Mutating an antibody against the Pseudomonas protease inhibitor Inh

The target is the protease inhibitor Inh from Pseudomonas: MKKIIAALALSSTAAMAAPAPDVITRNLQAWAPLEVTLTNGTLQIITDENRVTDQIYQAVLGTGVCGSLWMNKGSWSGVKEVKVLNRHGRQGYVFEGGEADCVELGQLKGDASSAFILERTRWN

The starting antibody Fv, numbered sequentially along its heavy chain (HC) and light chain (LC): VH: EVQLVESGGVVVQPGGSLRLSCAASGFTFSSYVMSWVRQAPGKGLEWVSLIGLREGHTYYADSVKGRFTISRDNSKNSLYLQMSSLRAEDTALYYCASNGSIFSKVSLHAMDVWGKGTTVTVSS VL: DIQMTQSPSSLSASVGDRVTITCQASQVDDTLANWYQQKPGKAPKLLIYDTSNLHTGVPSRFSGSGSGTDFTFTISSLQPEDIATYYCQQDDNPTITFGPGTKVDIK

Predicted structure:
Amino acid sequence: MKKIIAALALSSTAAMAAPAPDVITRNLQAWAPLEVTLTNGTLQIITDENRVTDQIYQAVLGTGVCGSLWMNKGSWSGVKEVKVLNRHGRQGYVFEGGEADCVELGQLKGDASSAFILERTRWN
Amino acid sequence: EVQLVESGGVVVQPGGSLRLSCAASGFTFSSYVMSWVRQAPGKGLEWVSLIGLREGHTYYADSVKGRFTISRDNSKNSLYLQMSSLRAEDTALYYCASNGSIFSKVSLHAMDVWGKGTTVTVSS
Amino acid sequence: DIQMTQSPSSLSASVGDRVTITCQASQVDDTLANWYQQKPGKAPKLLIYDTSNLHTGVPSRFSGSGSGTDFTFTISSLQPEDIATYYCQQDDNPTITFGPGTKVDIK
């Protein structure tokens, strides 16, 4: 009487870097970033700046990332937060939001835009 | 006129607790990053803590981490510092300061408007 | 938290002199420096933000420069009202650090 040994294939689910959405990557080309990756919902942008100022951060997040939605360049999902970091990947800011927050941001202007972003911002 | 008025500084025993308050007026408090800075008698400035535009975006100097908690109530235009496990080296004049905002050219990391401070003395 | 140094710790100069204060962070080259003036018994006052930007209402004799870990603050022509202690301040993102201060007096 042969016992059937069912081998359980245990797959380790490591966090895998997915390609960043193409429309975001194309829209970020104007900043010539060193890296644009998406890992576990974190969109990480390594800029070629020694220091990411709040002005650079807001421009990259708003015009760069969210602008891809506002300008009908395509849609994306799977982003939970956006990191905008300096050339060393250390210093920068993190936007605690994704596509839905970008859509809401697109309805705002001027000081209200900046307030919306900074309310959802943590330091890296 | 923009004003920050600190209160709550008293003499307290080592190991004790104390809550400092800062009442803000003359500006849109909810749009400003806020800091606590202290100055021991005859010594230089030491940054203590910073809070972003919302509760939960909090940052601390290593010397106070785990003992102090910064908070804000935007409906009351008030900033708070809850201090516990107080030590003699916490004796200082405690300043409330507003950092930059979206409404000023001053960066989020610079401290623009300062109160007059409130004195905390930790003594047996 | 990074360590900050500031030189000199004190100085005396004559009215009209050029005064230079330096500030150095211990290890990172991705900082900016803000500069503050504190007169005895008063709260600090922001003079320079983001290394070189003159804050509103600050006289043009004050200036700042630098990059990396090395920052310089200059008073081009010292005035009697400039007697104060001057602090550099840098961020270590997410934290903030002040230098130890430079006391400026008139001879």

All structures and effects on binding described here come from computation rather than measurement.

1. What does reversing a charge with HC K105->E do? The lysine sits in CDR-H3 and has no steady contact with the target. The mutation is predicted to be harmless, and the starting design remains the incumbent. Glutamate finds no partner either, so charge probably matters little here.

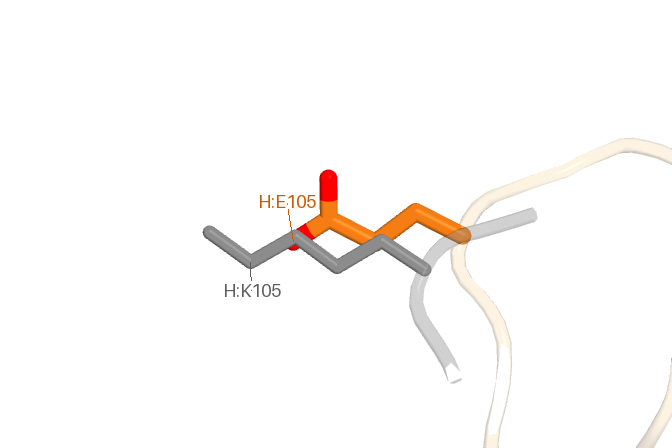
HC K105->E, with no target residue near enough to draw; close-ups show the old side chain in gray, the new in orange and target residues in blue. Dashes in these pictures mark polar contacts in a single prediction; the text goes by what most predictions agree on, which may be fewer bonds.

2. How does LC D91->Q fare, given that this CDR-L3 aspartate forms a salt bridge with target R51? Predicted affinity is about the same, and the incumbent stays. The salt bridge disappears, but Q91 hydrogen-bonds to R51 through its backbone, which may compensate.

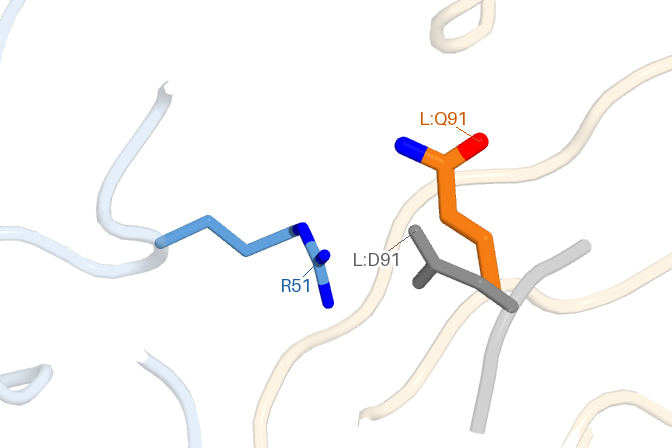
LC D91->Q beside target R51.

3. What if that same salt-bridging aspartate becomes an aromatic residue, with LC D91->W? The mutant ranks level with the incumbent and is set aside. W91 makes a backbone hydrogen bond to target R51 and lies against R51 and Y93, while LC T31 also bonds to R51. HC L108 loses target W123. The salt bridge appears replaceable when other contacts hold the arginine.

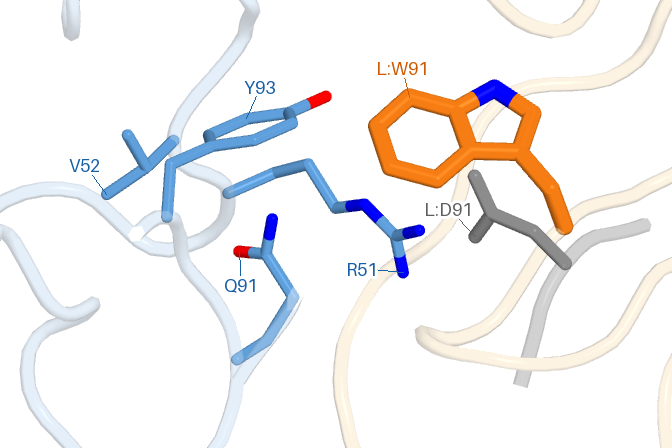
LC D91->W with target R51, V52, Q91 and Y93.

4. What follows from LC D30->L in CDR-L1, where aspartate hydrogen-bonds to target N86 and, through its backbone, to R51? Predicted binding hardly changes, so the incumbent holds. Leucine makes no lasting contact, which suggests that these bonds add little net benefit, perhaps because water can satisfy the same groups.

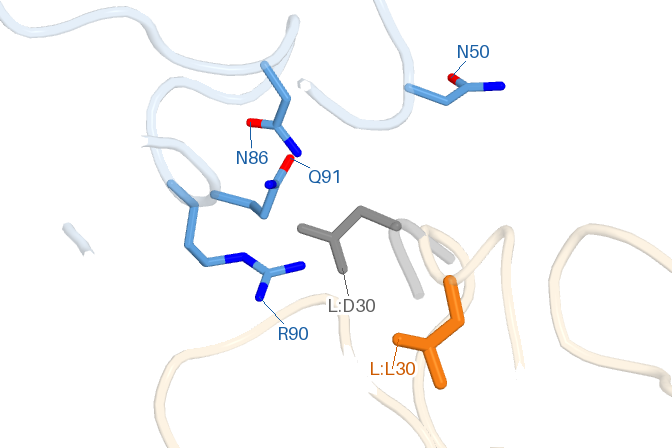
LC D30->L near target N50, N86, R90 and Q91.

5. Does side-chain shape matter in HC L50->I, at a CDR-H2 leucine resting against target W123? The swap is predicted to be harmless, and it is not kept. Both I50 and HC L108 are out of contact with W123, while HC R54 gains a salt bridge to target E96. Either the gain offsets the losses or those contacts contribute little.

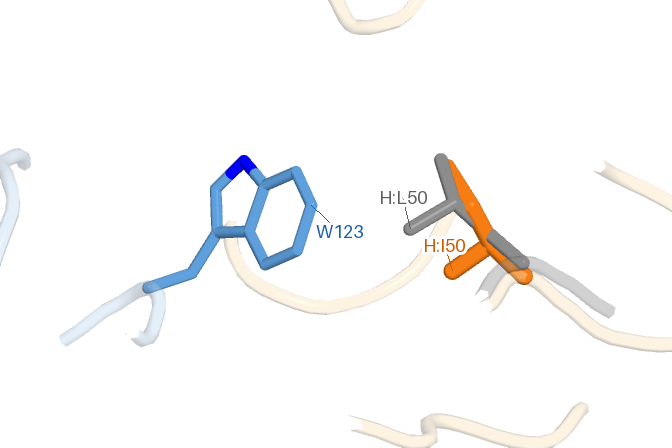
HC L50->I beside target W123.

6. What happens when HC L108->V shortens the CDR-H3 leucine that touches target D54, L118 and W123? The mutant ranks alongside the incumbent without displacing it. Valine no longer reaches L118, but still meets D54 and W123 and adds a backbone hydrogen bond to D54. The salt bridge from HC R54 to target E96 appears again. A smaller hydrophobic side chain seems sufficient.

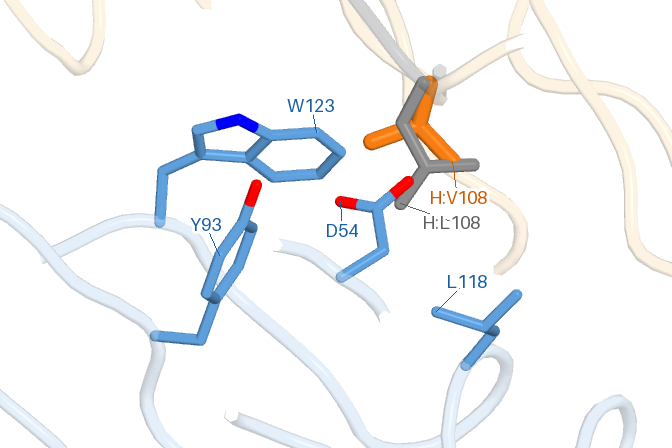
HC L108->V with target D54, Y93, L118 and W123.

7. How does HC L53->I affect CDR-H2, where leucine lies against L118 and E119 in a target helix? It is predicted to weaken binding and is dropped. Isoleucine touches the same residues, so its own contacts do not explain the result, although HC L108 loses target L118. Branching closer to the backbone may fit this spot less well.

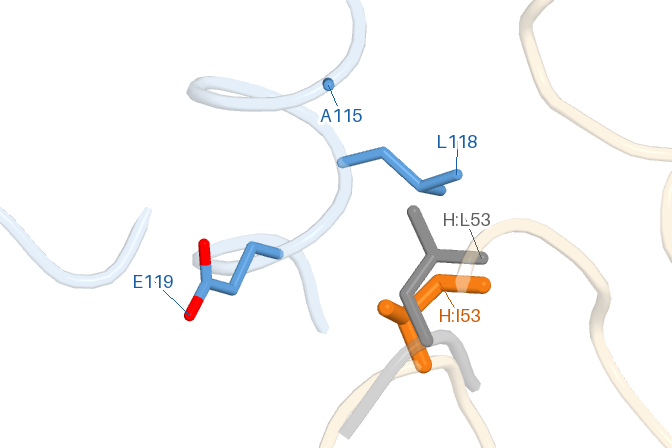
HC L53->I with target A115, L118 and E119.

8. What comes of adding a side chain with HC G52->M, where the CDR-H2 glycine only grazes target W123? Predicted affinity is higher, and this mutant becomes the incumbent. Methionine settles against T121 and W123 on a target strand. LC I96 also gains contact with W123, while HC L108 loses it. The flexible, nonpolar side chain probably fills space that glycine leaves empty.

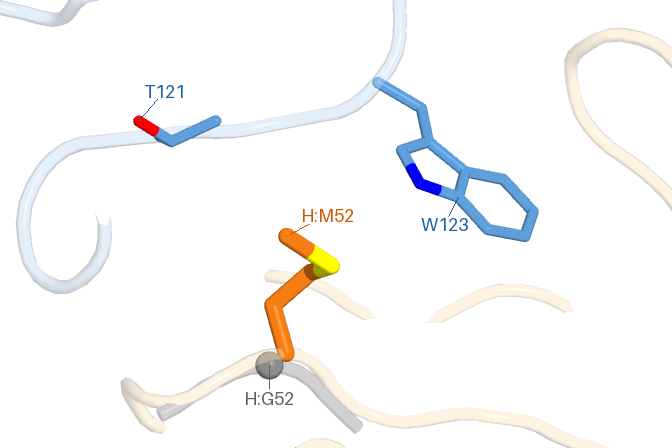
HC G52->M with target T121 and W123.

9. With HC M52 in place, what does HC L53->K do to the position that meets target L118 and E119? The mutation is predicted to be harmful, so leucine stays. Lysine touches E119 without forming a salt bridge and gives up L118. LC P94 gains target W123, but hydrogen bonds from HC H57 to target T121 and from LC D91 to target R51 vanish. Losing the hydrophobic pairing with L118 is a likely cost.

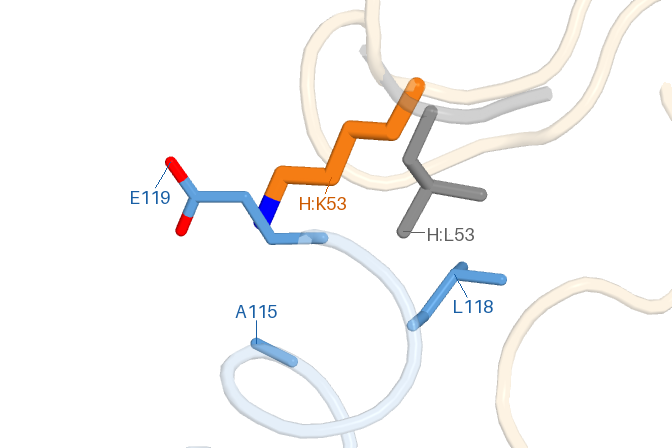
HC L53->K with target A115, L118 and E119.

10. And what of HC L53->R, replacing the same leucine beside target L118 and E119? This mutant ranks worse than the incumbent and is discarded. Arginine also keeps only E119, with no salt bridge, and LC D30 loses a hydrogen bond to target N50. Since isoleucine falls short too, the position seems to need leucine's shape as well as its hydrophobicity.

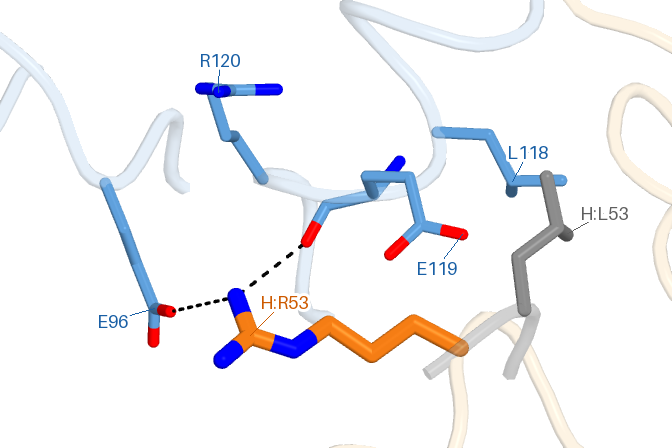
HC L53->R with target E96, L118, E119 and R120.

11. What is the effect of HC L108->G, which removes a side chain now touching target D54 and L118? Predicted affinity is lower, and the incumbent is retained. Glycine only brushes D54. Valine is tolerated in the starting design even without reaching L118, so the likely problem is the loss of nonpolar bulk altogether, or a floppier CDR-H3.

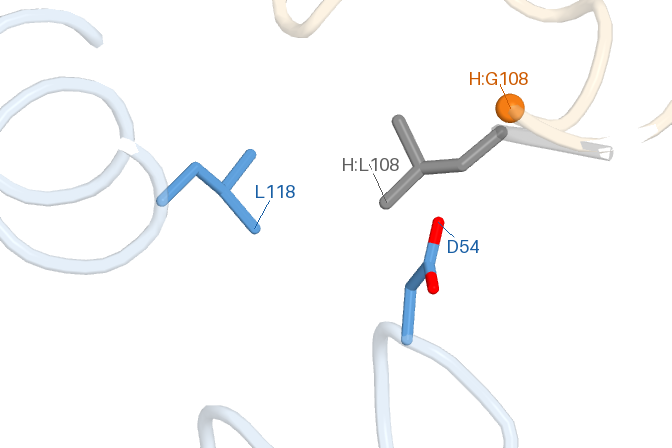
HC L108->G with target D54 and L118.

12. Does it matter if LC I96->V trims the CDR-L3 isoleucine lying against target W123? The mutation is predicted to be harmless, and isoleucine stays. Valine still reaches W123 and LC P94 joins it, although HC H109 loses its hydrogen bond to that tryptophan. The extra carbon of isoleucine appears dispensable.

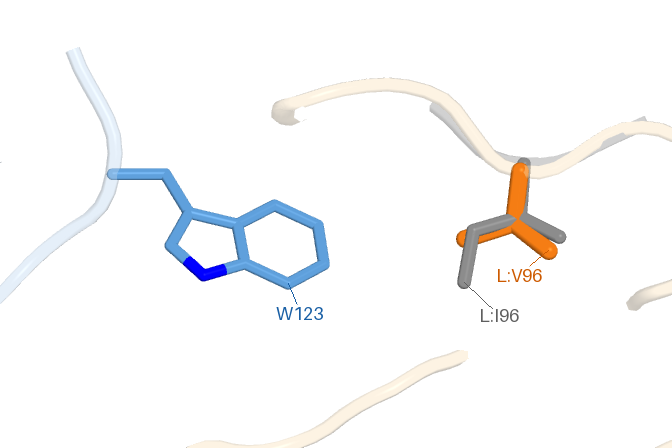
LC I96->V beside target W123.

13. How does LC V28->D play out in CDR-L1, where valine has only a glancing contact with target R90? The ranking is essentially unchanged, and the incumbent stands. Aspartate remains at the fringe of R90, probably too poorly placed for a salt bridge. Elsewhere, HC M52 loses its contact with target W123, HC H109 its hydrogen bond to W123, and LC D30 its bond to target N50, all without evident cost.

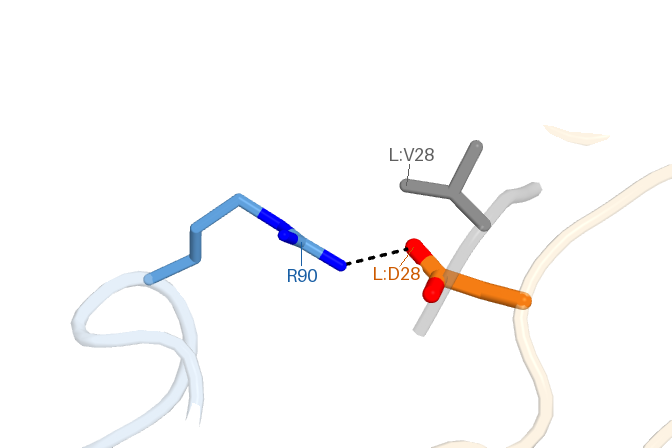
LC V28->D near target R90.

14. What about a small polar residue, LC V28->S, for that valine at the edge of target R90? Predicted affinity stays about level, and valine is kept. Serine scarcely meets R90, but its neighbors trade partners. LC D29 bonds to target H88 and cedes its R90 salt bridge to LC D30, which leaves target N50 and makes a backbone bond to R51. The loop seems to have several comparable arrangements.

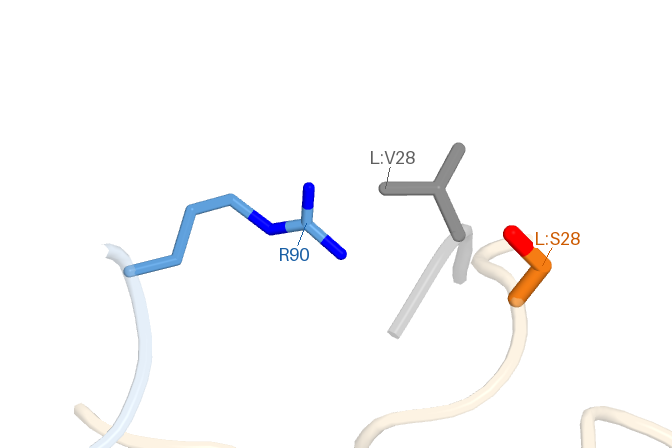
LC V28->S near target R90.

15. What does LC N93->S change in CDR-L3, where asparagine touches target W123 and hydrogen-bonds to the backbone of target G92? It is predicted to strengthen binding, and the mutant becomes the incumbent. Serine keeps W123 and bonds instead to the backbone of target N124. HC L50 and HC M52 lose W123, and LC D30 loses its bond to target N50. The shorter side chain may fit more easily at the end of the target chain, though these mixed changes leave the cause uncertain.

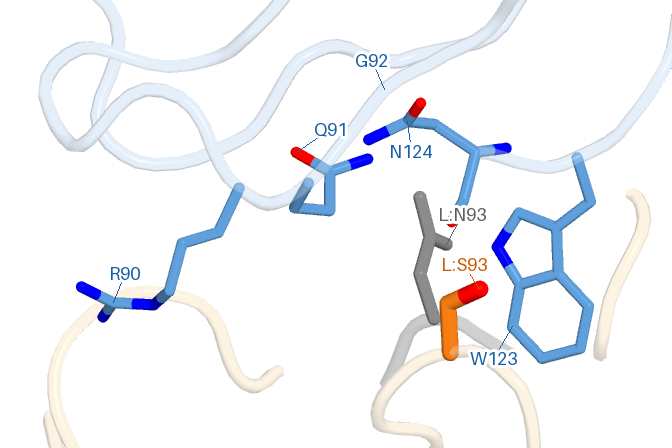
LC N93->S with target R90, Q91, G92, W123 and N124.

The best design carries HC G52->M and LC N93->S, ranks far better than the start, and has a confidently predicted interface: VH: EVQLVESGGVVVQPGGSLRLSCAASGFTFSSYVMSWVRQAPGKGLEWVSLIMLREGHTYYADSVKGRFTISRDNSKNSLYLQMSSLRAEDTALYYCASNGSIFSKVSLHAMDVWGKGTTVTVSS VL: DIQMTQSPSSLSASVGDRVTITCQASQVDDTLANWYQQKPGKAPKLLIYDTSNLHTGVPSRFSGSGSGTDFTFTISSLQPEDIATYYCQQDDSPTITFGPGTKVDIK

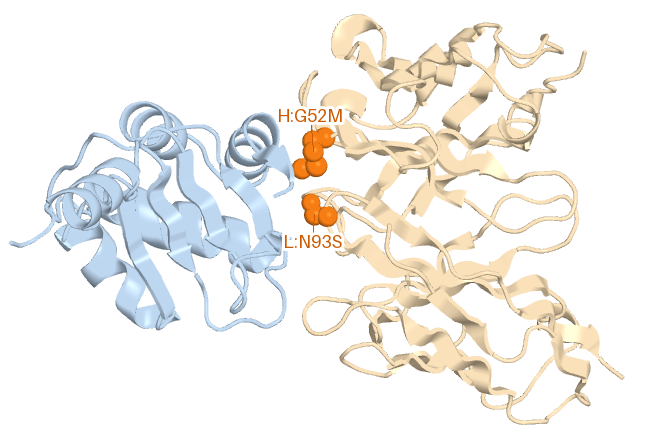
The whole final complex, with the target in pale blue, the binder in pale orange and the side chains that differ from the start as orange spheres.

What, then, does this target want from a binder? The predictions favor close packing around target W123 and the nearby helix bearing L118. In the final model, HC Y59, HC H109 and LC D91, S93 and I96 surround W123. HC H57 hydrogen-bonds to target E96 and the T121 backbone, while HC I102 and F103 cover the helix around target D111. These heavy-chain residues are never mutated, so their roles rest on structure alone.

The preferred side chains are methionine at HC 52 against target T121, leucine at HC 53 against target L118 and E119, a hydrophobic residue such as leucine or valine at HC 108, and a small hydrogen-bonding serine at LC 93. Salt bridges from LC D29 to target R90 and from LC D91 to target R51 are present, but each can be traded for other contacts with little predicted effect. The substitutions tried at HC 50 and 105 and at LC 28, 30 and 96 are also tolerated.

The predictions argue against glycine at HC 108 and against isoleucine, lysine or arginine at HC 53. Placing an opposite charge near a charged target residue is not enough here, as it brings no predicted gain beside either E119 or R90.